Interviewer: The target is eL30, a protein of the archaeal large ribosomal subunit, with this sequence: MVKTRSRKKGKRGGPEKSTLSTIPREIRRAVDTGKVVFGSRQGIDFAEKEGKAKLLVVSSNCPKDLKETVENNCKKSQTAFFEFTGTSVELGSLCGKPFLVAVLSVLDEGNSDILKVIGKK

The starting design is a 94-residue minibinder: QEGKYRELIYYVKIGDFEFKVYKGEFDKKGYVDVNQEFYFEGERLLSVPLRLSRKDFEDFLNNPEDFIDVKVLEELKENKPELYKKFRKALKEQ

Computed backbone of the complex, before any changes:
């Protein structure tokens, strides 16, 4: 009997989620296995100091002045900067946090490839 | 709800506005309730509770002001535009 759910053969479905969401997945992996500090005030400080953080991530709805401050600090300190496409609520949820996150700082990427997947820039 | 212990663990004053975070006690499962409160001239405008594991509480303590930078500004802009303008001005004067 051919069922409407065809799971018997090696389908071409592949790993549907992992290939379509690489950057979000690597951010979560950095949170889970590395060292990430949440908060805009901490992010400004980490972005300012050379060698302190490896990556600053901001949400899409991070206020413009705050986003520019973090980005400019990152330029001066030669720190990677990335704008997440989702909102602060979505970034918080991605990180497994019940609070919103406008800025986060990656101090140690842990087992993630986040620096590789965005570091081509 | 009134039985929750409320310890003030974060406070900032921005012009005539105040942001306060209150904390209860960790329960047997390792969770704590906190409440994020925003005020203008002593009147509470916003109250947003969170229930946090111990790890999430530690992470939250580095991040209490993101609530101001995003949630408060969005709420004021939508619901209280006159206060929004005042708050924006107070933020720039800090």
């Amino acid at each position: 009997m051919v069922k409407t759910r065809s799971r018997k053969k090696g389908k071409r479905g592949g790993p549907e989620k992992s290939t379509l969401s690489t950057i979000p997945r690597e951010i979560r992996r950095a949170v889970d296995t590395g060292k990430v500090v949440f908060g805009s005030r901490q992010g400004i400080d980490f972005a300012e100091k050379e060698g302190k953080a490896k990556l600053l991530v901001v949400s899409s709805n991070c206020p413009k002045d705050l986003k520019e401050t973090v980005e400019n600090n990152c330029k001066k300190s030669q720190t990677a900067f990335f704008e997440f496409t989702g909102t602060s609520v979505e970034l918080g949820s991605l990180c497994g946090k019940p609070f919103l996150v406008a800025v986060l700082s990656v101090l140690d990427e842990g087992n993630s490839d986040i620096l590789k997947v965005i570091g081509k820039k | 709800q009134e039985g929750k212990y409320r310890e003030l663990i974060y406070y900032v004053k921005i012009g005539d506005f105040e942001f306060k975070v209150y904390k209860g006690e960790f329960d047997k499962k390792g969770y704590v309730d906190v409440n994020q409160e925003f005020y203008f001239e002593g009147e509470r405008l916003l109250s947003v509770p969170l229930r946090l594991s111990r790890k999430d509480f530690e992470d939250f303590l580095n991040n209490p002001e993101d609530f101001i930078d995003v949630k408060v500004l969005e709420e004021l802009k939508e619901n209280k535009p006159e206060l929004y303008k005042k708050f924006r001005k107070a933020l720039k004067e800090q």

Where is the site?

Designer: It spans the target's Val37 to Gln42, a patch around Asn61, Pro63 and Leu66, Ser88, and the stretch from Gly96 to Val103. The binder meets it mainly through its first helix. All structures and binding changes here are computed, with no measurement to confirm them.

Interviewer: What do Leu52→Met and Asp66→Ser do to the binder?

Designer: Predicted binding is far weaker. In the parent, Leu52 rests on target Pro98, while Asp66 hydrogen-bonds to the target's Ser40 and the backbone of Ser40, Ala102 and Val103. The mutant has no reliable pose. Serine may be too short for that network, but either substitution could be responsible.

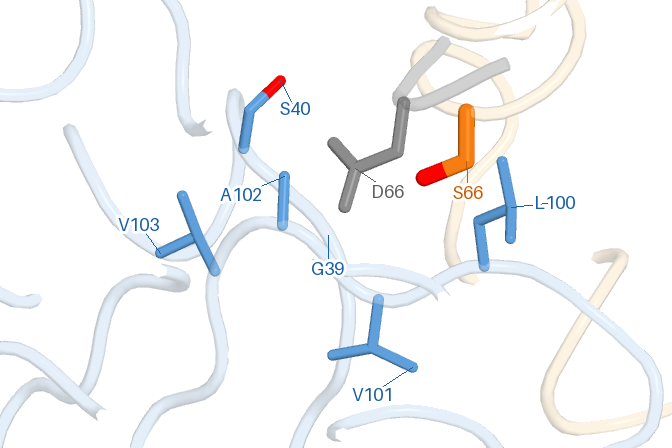
Asp66→Ser near target Ser40, Ala102 and Val103, with the old side chain gray, the new one orange and target residues blue. Only one of the repeated predictions is pictured each time, with dashes for its possible hydrogen bonds; the description keeps to bonds found in a majority of the models.

Interviewer: And Asp59→Pro with Glu65→Lys?

Designer: Computed binding goes down sharply. Two salt bridges disappear, from Asp59 to target Lys97 and from Glu65 to target Arg41. Lysine brings a like charge toward that arginine, and proline may strain the helix.

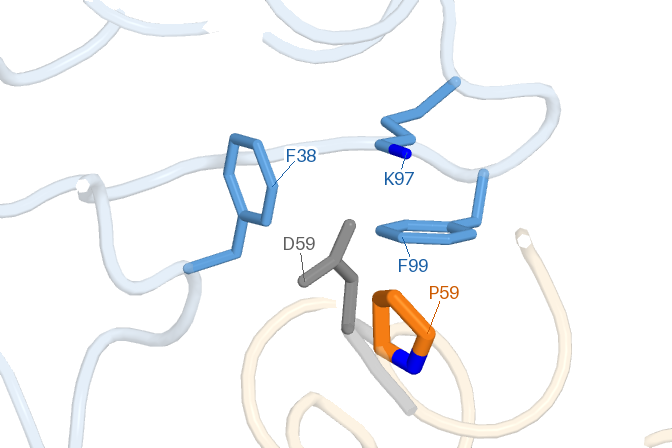
Asp59→Pro beside target Phe38, Lys97 and Phe99.

Interviewer: How about Phe60→Tyr with Val70→Leu?

Designer: Predicted affinity falls. Tyrosine keeps the contact with target Phe99, and leucine adds target Ala102 to valine's partners, Ser88 and Leu100. But binder Asp66 loses its hydrogen bond to Ala102, so the extra bulk may disturb the fit.

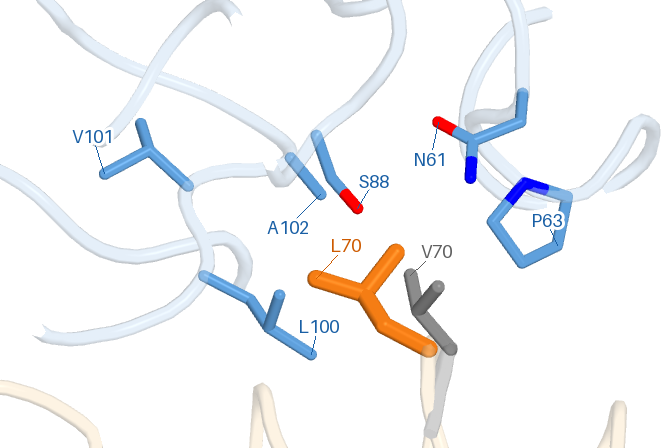
Val70→Leu near target Ser88, Leu100 and Ala102.

Interviewer: What about Ile68→Leu, in the first helix?

Designer: Predicted affinity is higher, and this mutant becomes the parent. Neither side chain touches the target consistently, so contacts don't explain it. Leucine generally suits helices better than isoleucine, which may help.

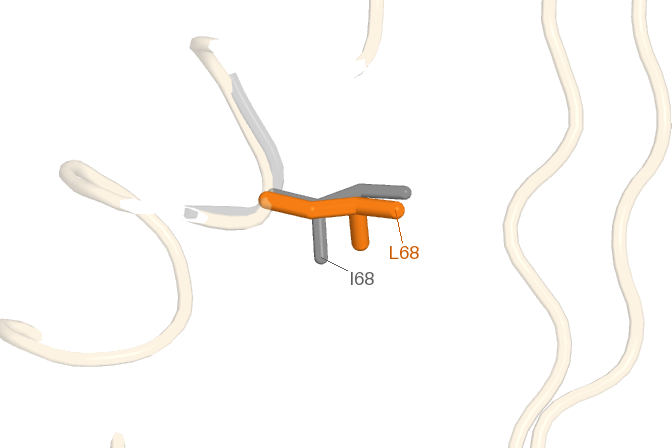
Ile68→Leu, with no target residue close enough to draw.

Interviewer: And Glu74→Asp?

Designer: Computed binding goes down. Glutamate hydrogen-bonds to target Asn61, while aspartate finds no lasting partner. The charge is unchanged, so reach seems to matter.

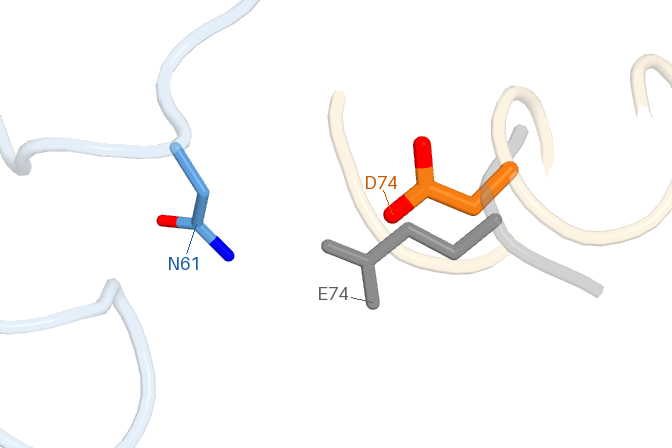
Glu74→Asp near target Asn61.

Interviewer: What comes of Glu65→Ser with Val70→Ile?

Designer: The mutant's predicted binding is weaker. Position 65 trades contact with target Arg41 for a hydrogen bond to target Ser40. Isoleucine settles against the target's Cys62, Pro63, Ser88, Leu100 and Ala102, where valine only grazes the surface. More contact evidently need not mean a better fit.

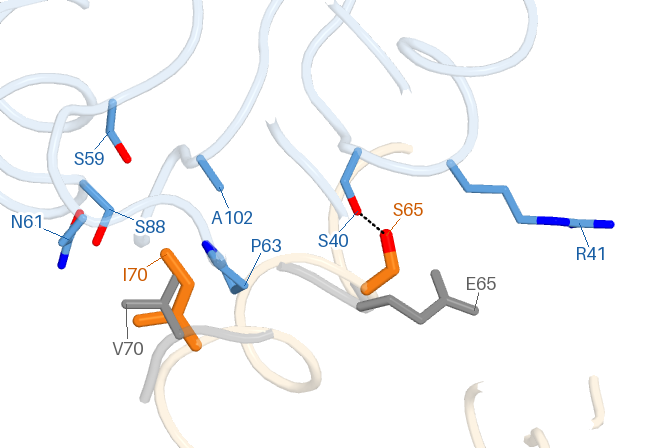
Val70→Ile and Glu65→Ser near target Ser40, Arg41, Pro63 and Ser88.

Interviewer: And Asn62→Lys with Glu74→Arg?

Designer: Predicted affinity falls steeply. The parent's Asn62 lies against target Val37 and its Glu74 bonds to target Asn61, but the mutant finds no dependable pose. Added positive charge may suit this lysine- and arginine-rich target poorly.

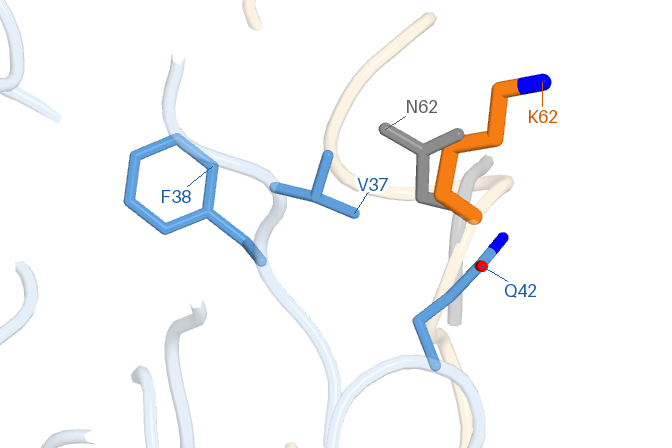
Asn62→Lys, laid onto the parent's pose, near target Val37, Phe38 and Gln42.

Interviewer: What about Phe60→Ile with Val70→Tyr?

Designer: Predicted binding is much weaker, and the mutant cannot be placed with confidence. It removes the ring that meets target Phe99 and adds one where valine skims target Ser88 and Leu100. Lost packing and crowding are both plausible.

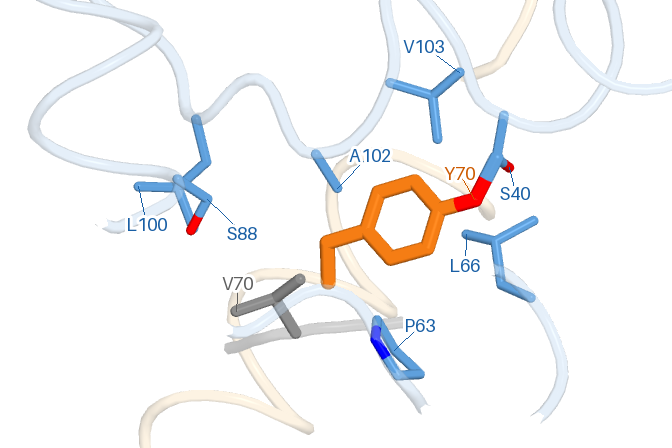
Val70→Tyr among target Pro63, Ser88, Leu100 and Ala102.

Interviewer: And Asp59→Pro with Asp66→Ala?

Designer: Predicted affinity is lower. Proline keeps target Phe99 but loses Phe38 and the Lys97 salt bridge. Alanine touches target Leu100, yet its methyl group cannot replace aspartate's hydrogen bonds. Either loss could contribute.

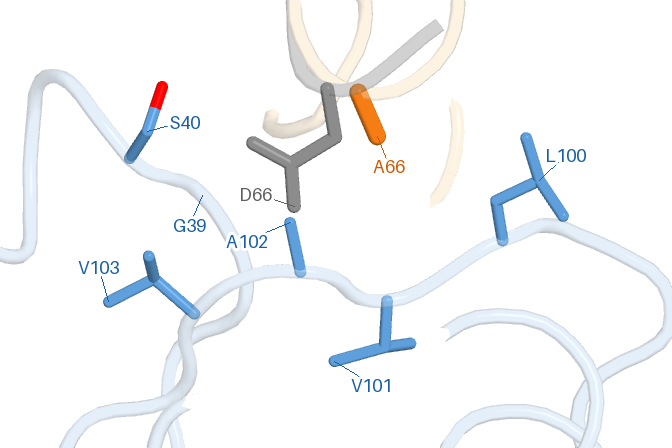
Asp66→Ala near target Ser40, Leu100, Ala102 and Val103.

Interviewer: How do Asn62→Leu and Glu65→Met fare?

Designer: Computed binding is about the same, so the parent stays. Leucine leaves target Val37 and only brushes Phe38, Gly39 and Gln42. Methionine lies along target Arg41 as glutamate does, suggesting that a long neutral chain can serve there.

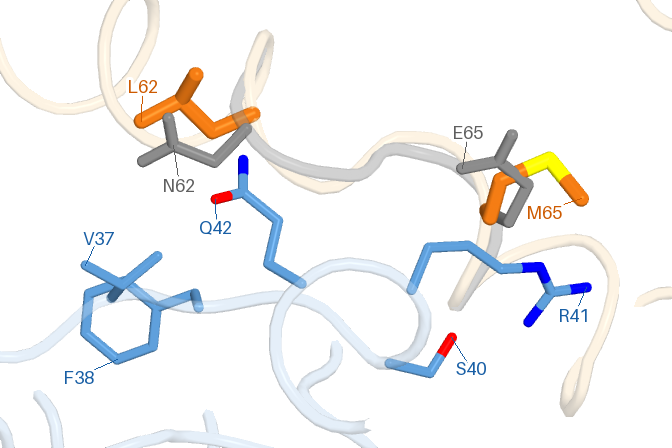
Asn62→Leu and Glu65→Met near target Val37, Arg41 and Gln42.

Interviewer: And Glu65→Ile with Phe67→Asn?

Designer: Computed binding goes down a long way. Isoleucine hardly reaches target Arg41. Asparagine gains contact with target Phe99 and a backbone hydrogen bond to Leu100, which phenylalanine only grazes, but binder Asp66 loses its bond to target Val103. Removing the ring may also loosen the binder's fold.

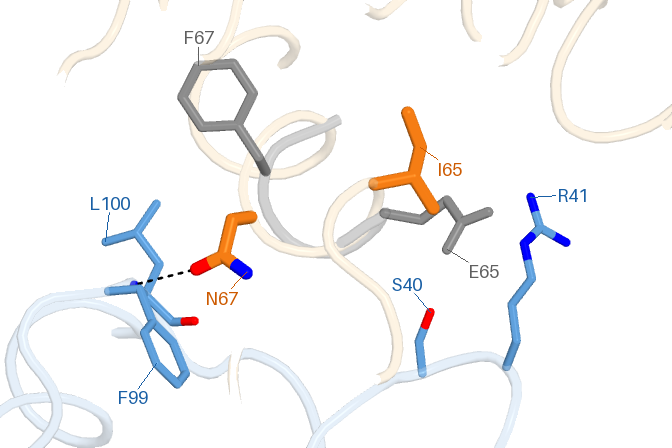
Phe67→Asn and Glu65→Ile near target Arg41, Phe99 and Leu100.

Interviewer: What about Phe60→Ala with Lys71→Leu?

Designer: Predicted affinity is far lower. Alanine still meets target Phe99, and leucine, like lysine, scarcely touches target Leu100. However, the binder shifts, and its Asp66 loses hold of target Ala102. The missing ring may have helped set the pose.

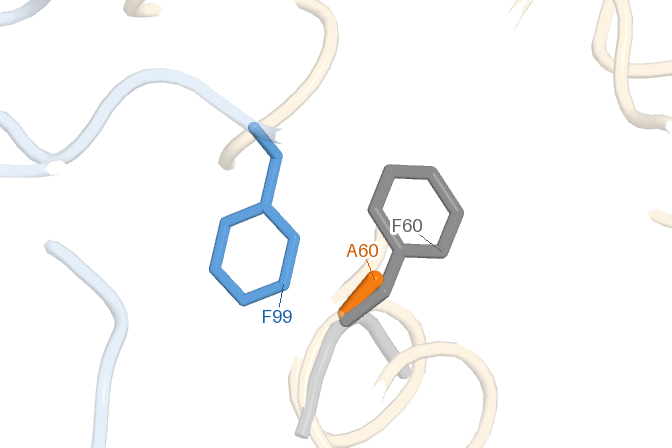
Phe60→Ala beside target Phe99.

Interviewer: And Lys23→Met with Asp69→Phe?

Designer: Predicted affinity rises, making this the new parent. Position 69 gives up a hydrogen bond to target Ser40 and lays a ring against Ser40 and target Leu66, while binder Glu65 slips off target Arg41. Covering that leucine plausibly helps, though Met23, on a strand without steady target contact, may share the credit.

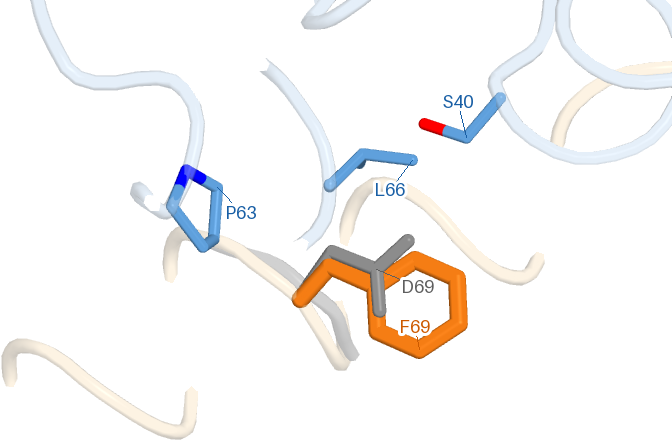
Asp69→Phe near target Ser40, Pro63 and Leu66.

Interviewer: How about Val70→Asn with Lys71→Tyr?

Designer: Predicted binding is much weaker. In this parent, valine sits against target Ser88 and Leu100, which asparagine only skims. Tyrosine gets no more from Leu100 than lysine does. A polar group may fit poorly at 70, though the substitutions can't be separated.

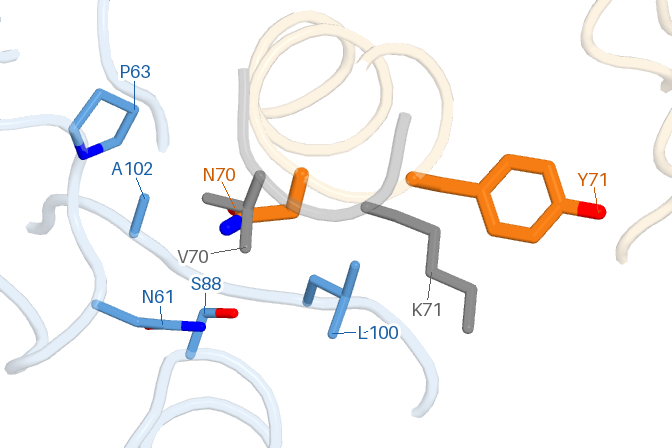
Val70→Asn and Lys71→Tyr near target Ser88, Leu100 and Ala102.

Interviewer: And Pro64→Ile?

Designer: Computed binding goes up, and the substitution is carried forward. Neither residue has a steady target contact. Isoleucine restores a backbone NH, so it may improve the helix that presents the interface.

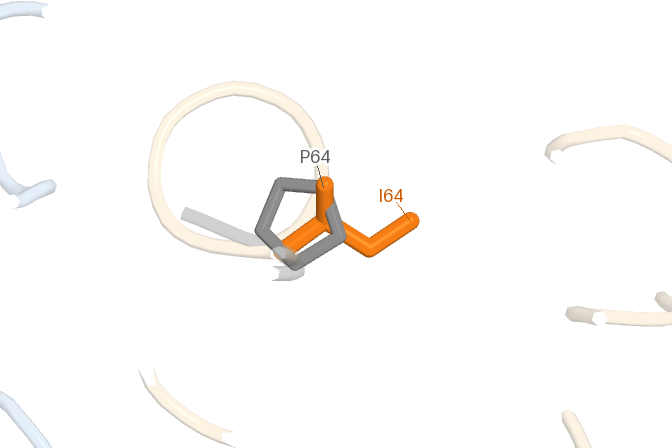
Pro64→Ile, with no target residue within drawing range.

Interviewer: What does Lys71→Thr do?

Designer: Predicted affinity falls. Both residues just brush target Leu100, but binder Asp66 loses its backbone hydrogen bonds to target Ala102 and Val103. The effect looks indirect, perhaps through how the helix sits.

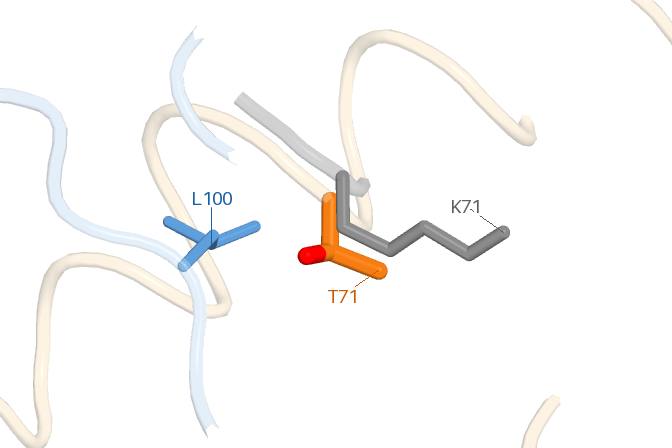
Lys71→Thr near target Leu100.

Interviewer: And Val48→Asn with Phe87→Tyr?

Designer: Predicted binding is stronger, so both join the parent. Position 48 is on a strand and 87 in the second helix, and neither engages the target steadily, before or after. Binder Asp59 even loses contact with target Phe99. The contacts leave this gain unexplained.

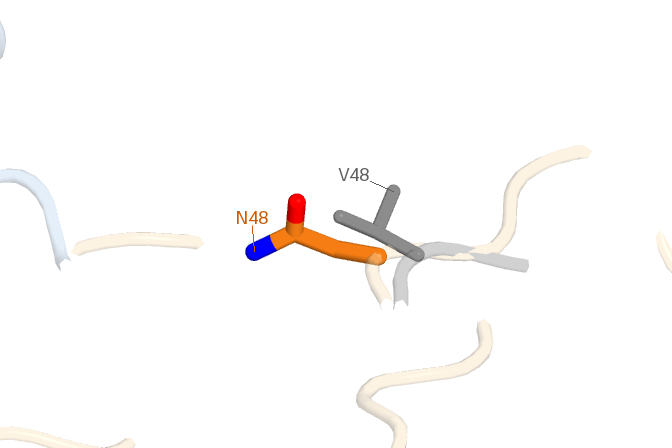
Val48→Asn, with no target residue near enough to show.

Interviewer: What about Asp66→Phe with Glu74→Gln?

Designer: Computed binding goes down heavily, and no trustworthy pose emerges. A ring cannot make aspartate's hydrogen bonds around target Ser40, Ala102 and Val103, and may not fit there. Glutamine could also alter the bond to target Asn61.

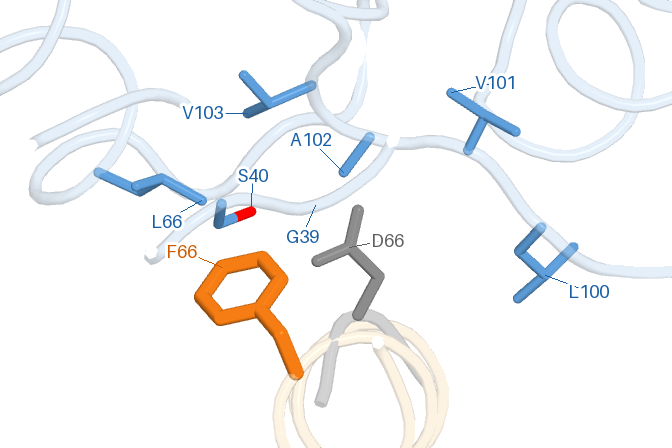
Asp66→Phe among target Gly39, Ser40, Ala102 and Val103.

Interviewer: And Leu50→Arg with Leu52→Glu?

Designer: Predicted affinity is far lower. Arginine gains a hydrogen bond to target Pro98's backbone and leans on Phe99, both of which Leu50 only grazes. But glutamate loses Leu52's packing on Pro98, and binder Asp56 lets go of it too. This nonpolar patch probably prefers nonpolar partners.

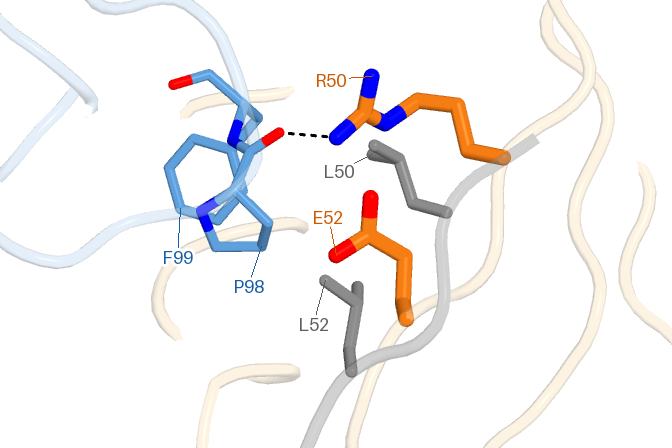
Leu50→Arg and Leu52→Glu beside target Pro98 and Phe99.

Interviewer: Which design comes out best?

Designer: The one carrying Lys23→Met, Val48→Asn, Pro64→Ile, Ile68→Leu, Asp69→Phe and Phe87→Tyr. Its predicted binding is far stronger than the starting design's, and its interface is modelled with confidence. Its sequence is: QEGKYRELIYYVKIGDFEFKVYMGEFDKKGYVDVNQEFYFEGERLLSNPLRLSRKDFEDFLNNIEDFLFVKVLEELKENKPELYKKYRKALKEQ

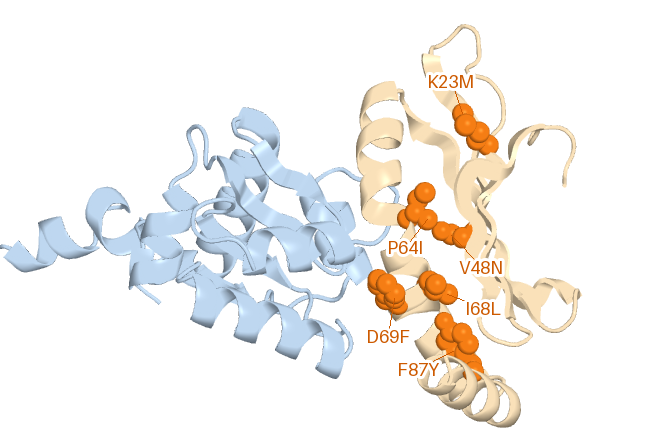
The final complex, with the target pale blue, the binder pale orange and side chains that differ from the start as orange spheres.

Interviewer: So what does this target want from a binder?

Designer: The predictions favor an aspartate at binder position 66, hydrogen-bonded to target Ser40 and the backbone of Ala102 and Val103. They favor a glutamate at 74, long enough to reach target Asn61. The best design also pairs Asp56 and Asp59 with target Lys97, and bonds Asn63 to the backbone of target Gly39 and Leu100. Position 65 seems to want a long side chain along target Arg41, either glutamate or methionine.

For packing, they favor the binder's Leu52 on target Pro98, Phe60 on target Phe99 and Phe69 on target Leu66, with a compact valine at 70. Lys71 appears worth keeping despite its slight contact, and Ile64 and Leu68 help without steadily touching the target.

Most substitutions come in pairs, so individual blame is uncertain. Still, the predictions argue against replacing Asp66, shortening Glu74, putting proline at 59, adding bulk or polarity at 70, placing charges in place of Leu50 and Leu52, or bringing positive charge toward target Arg41.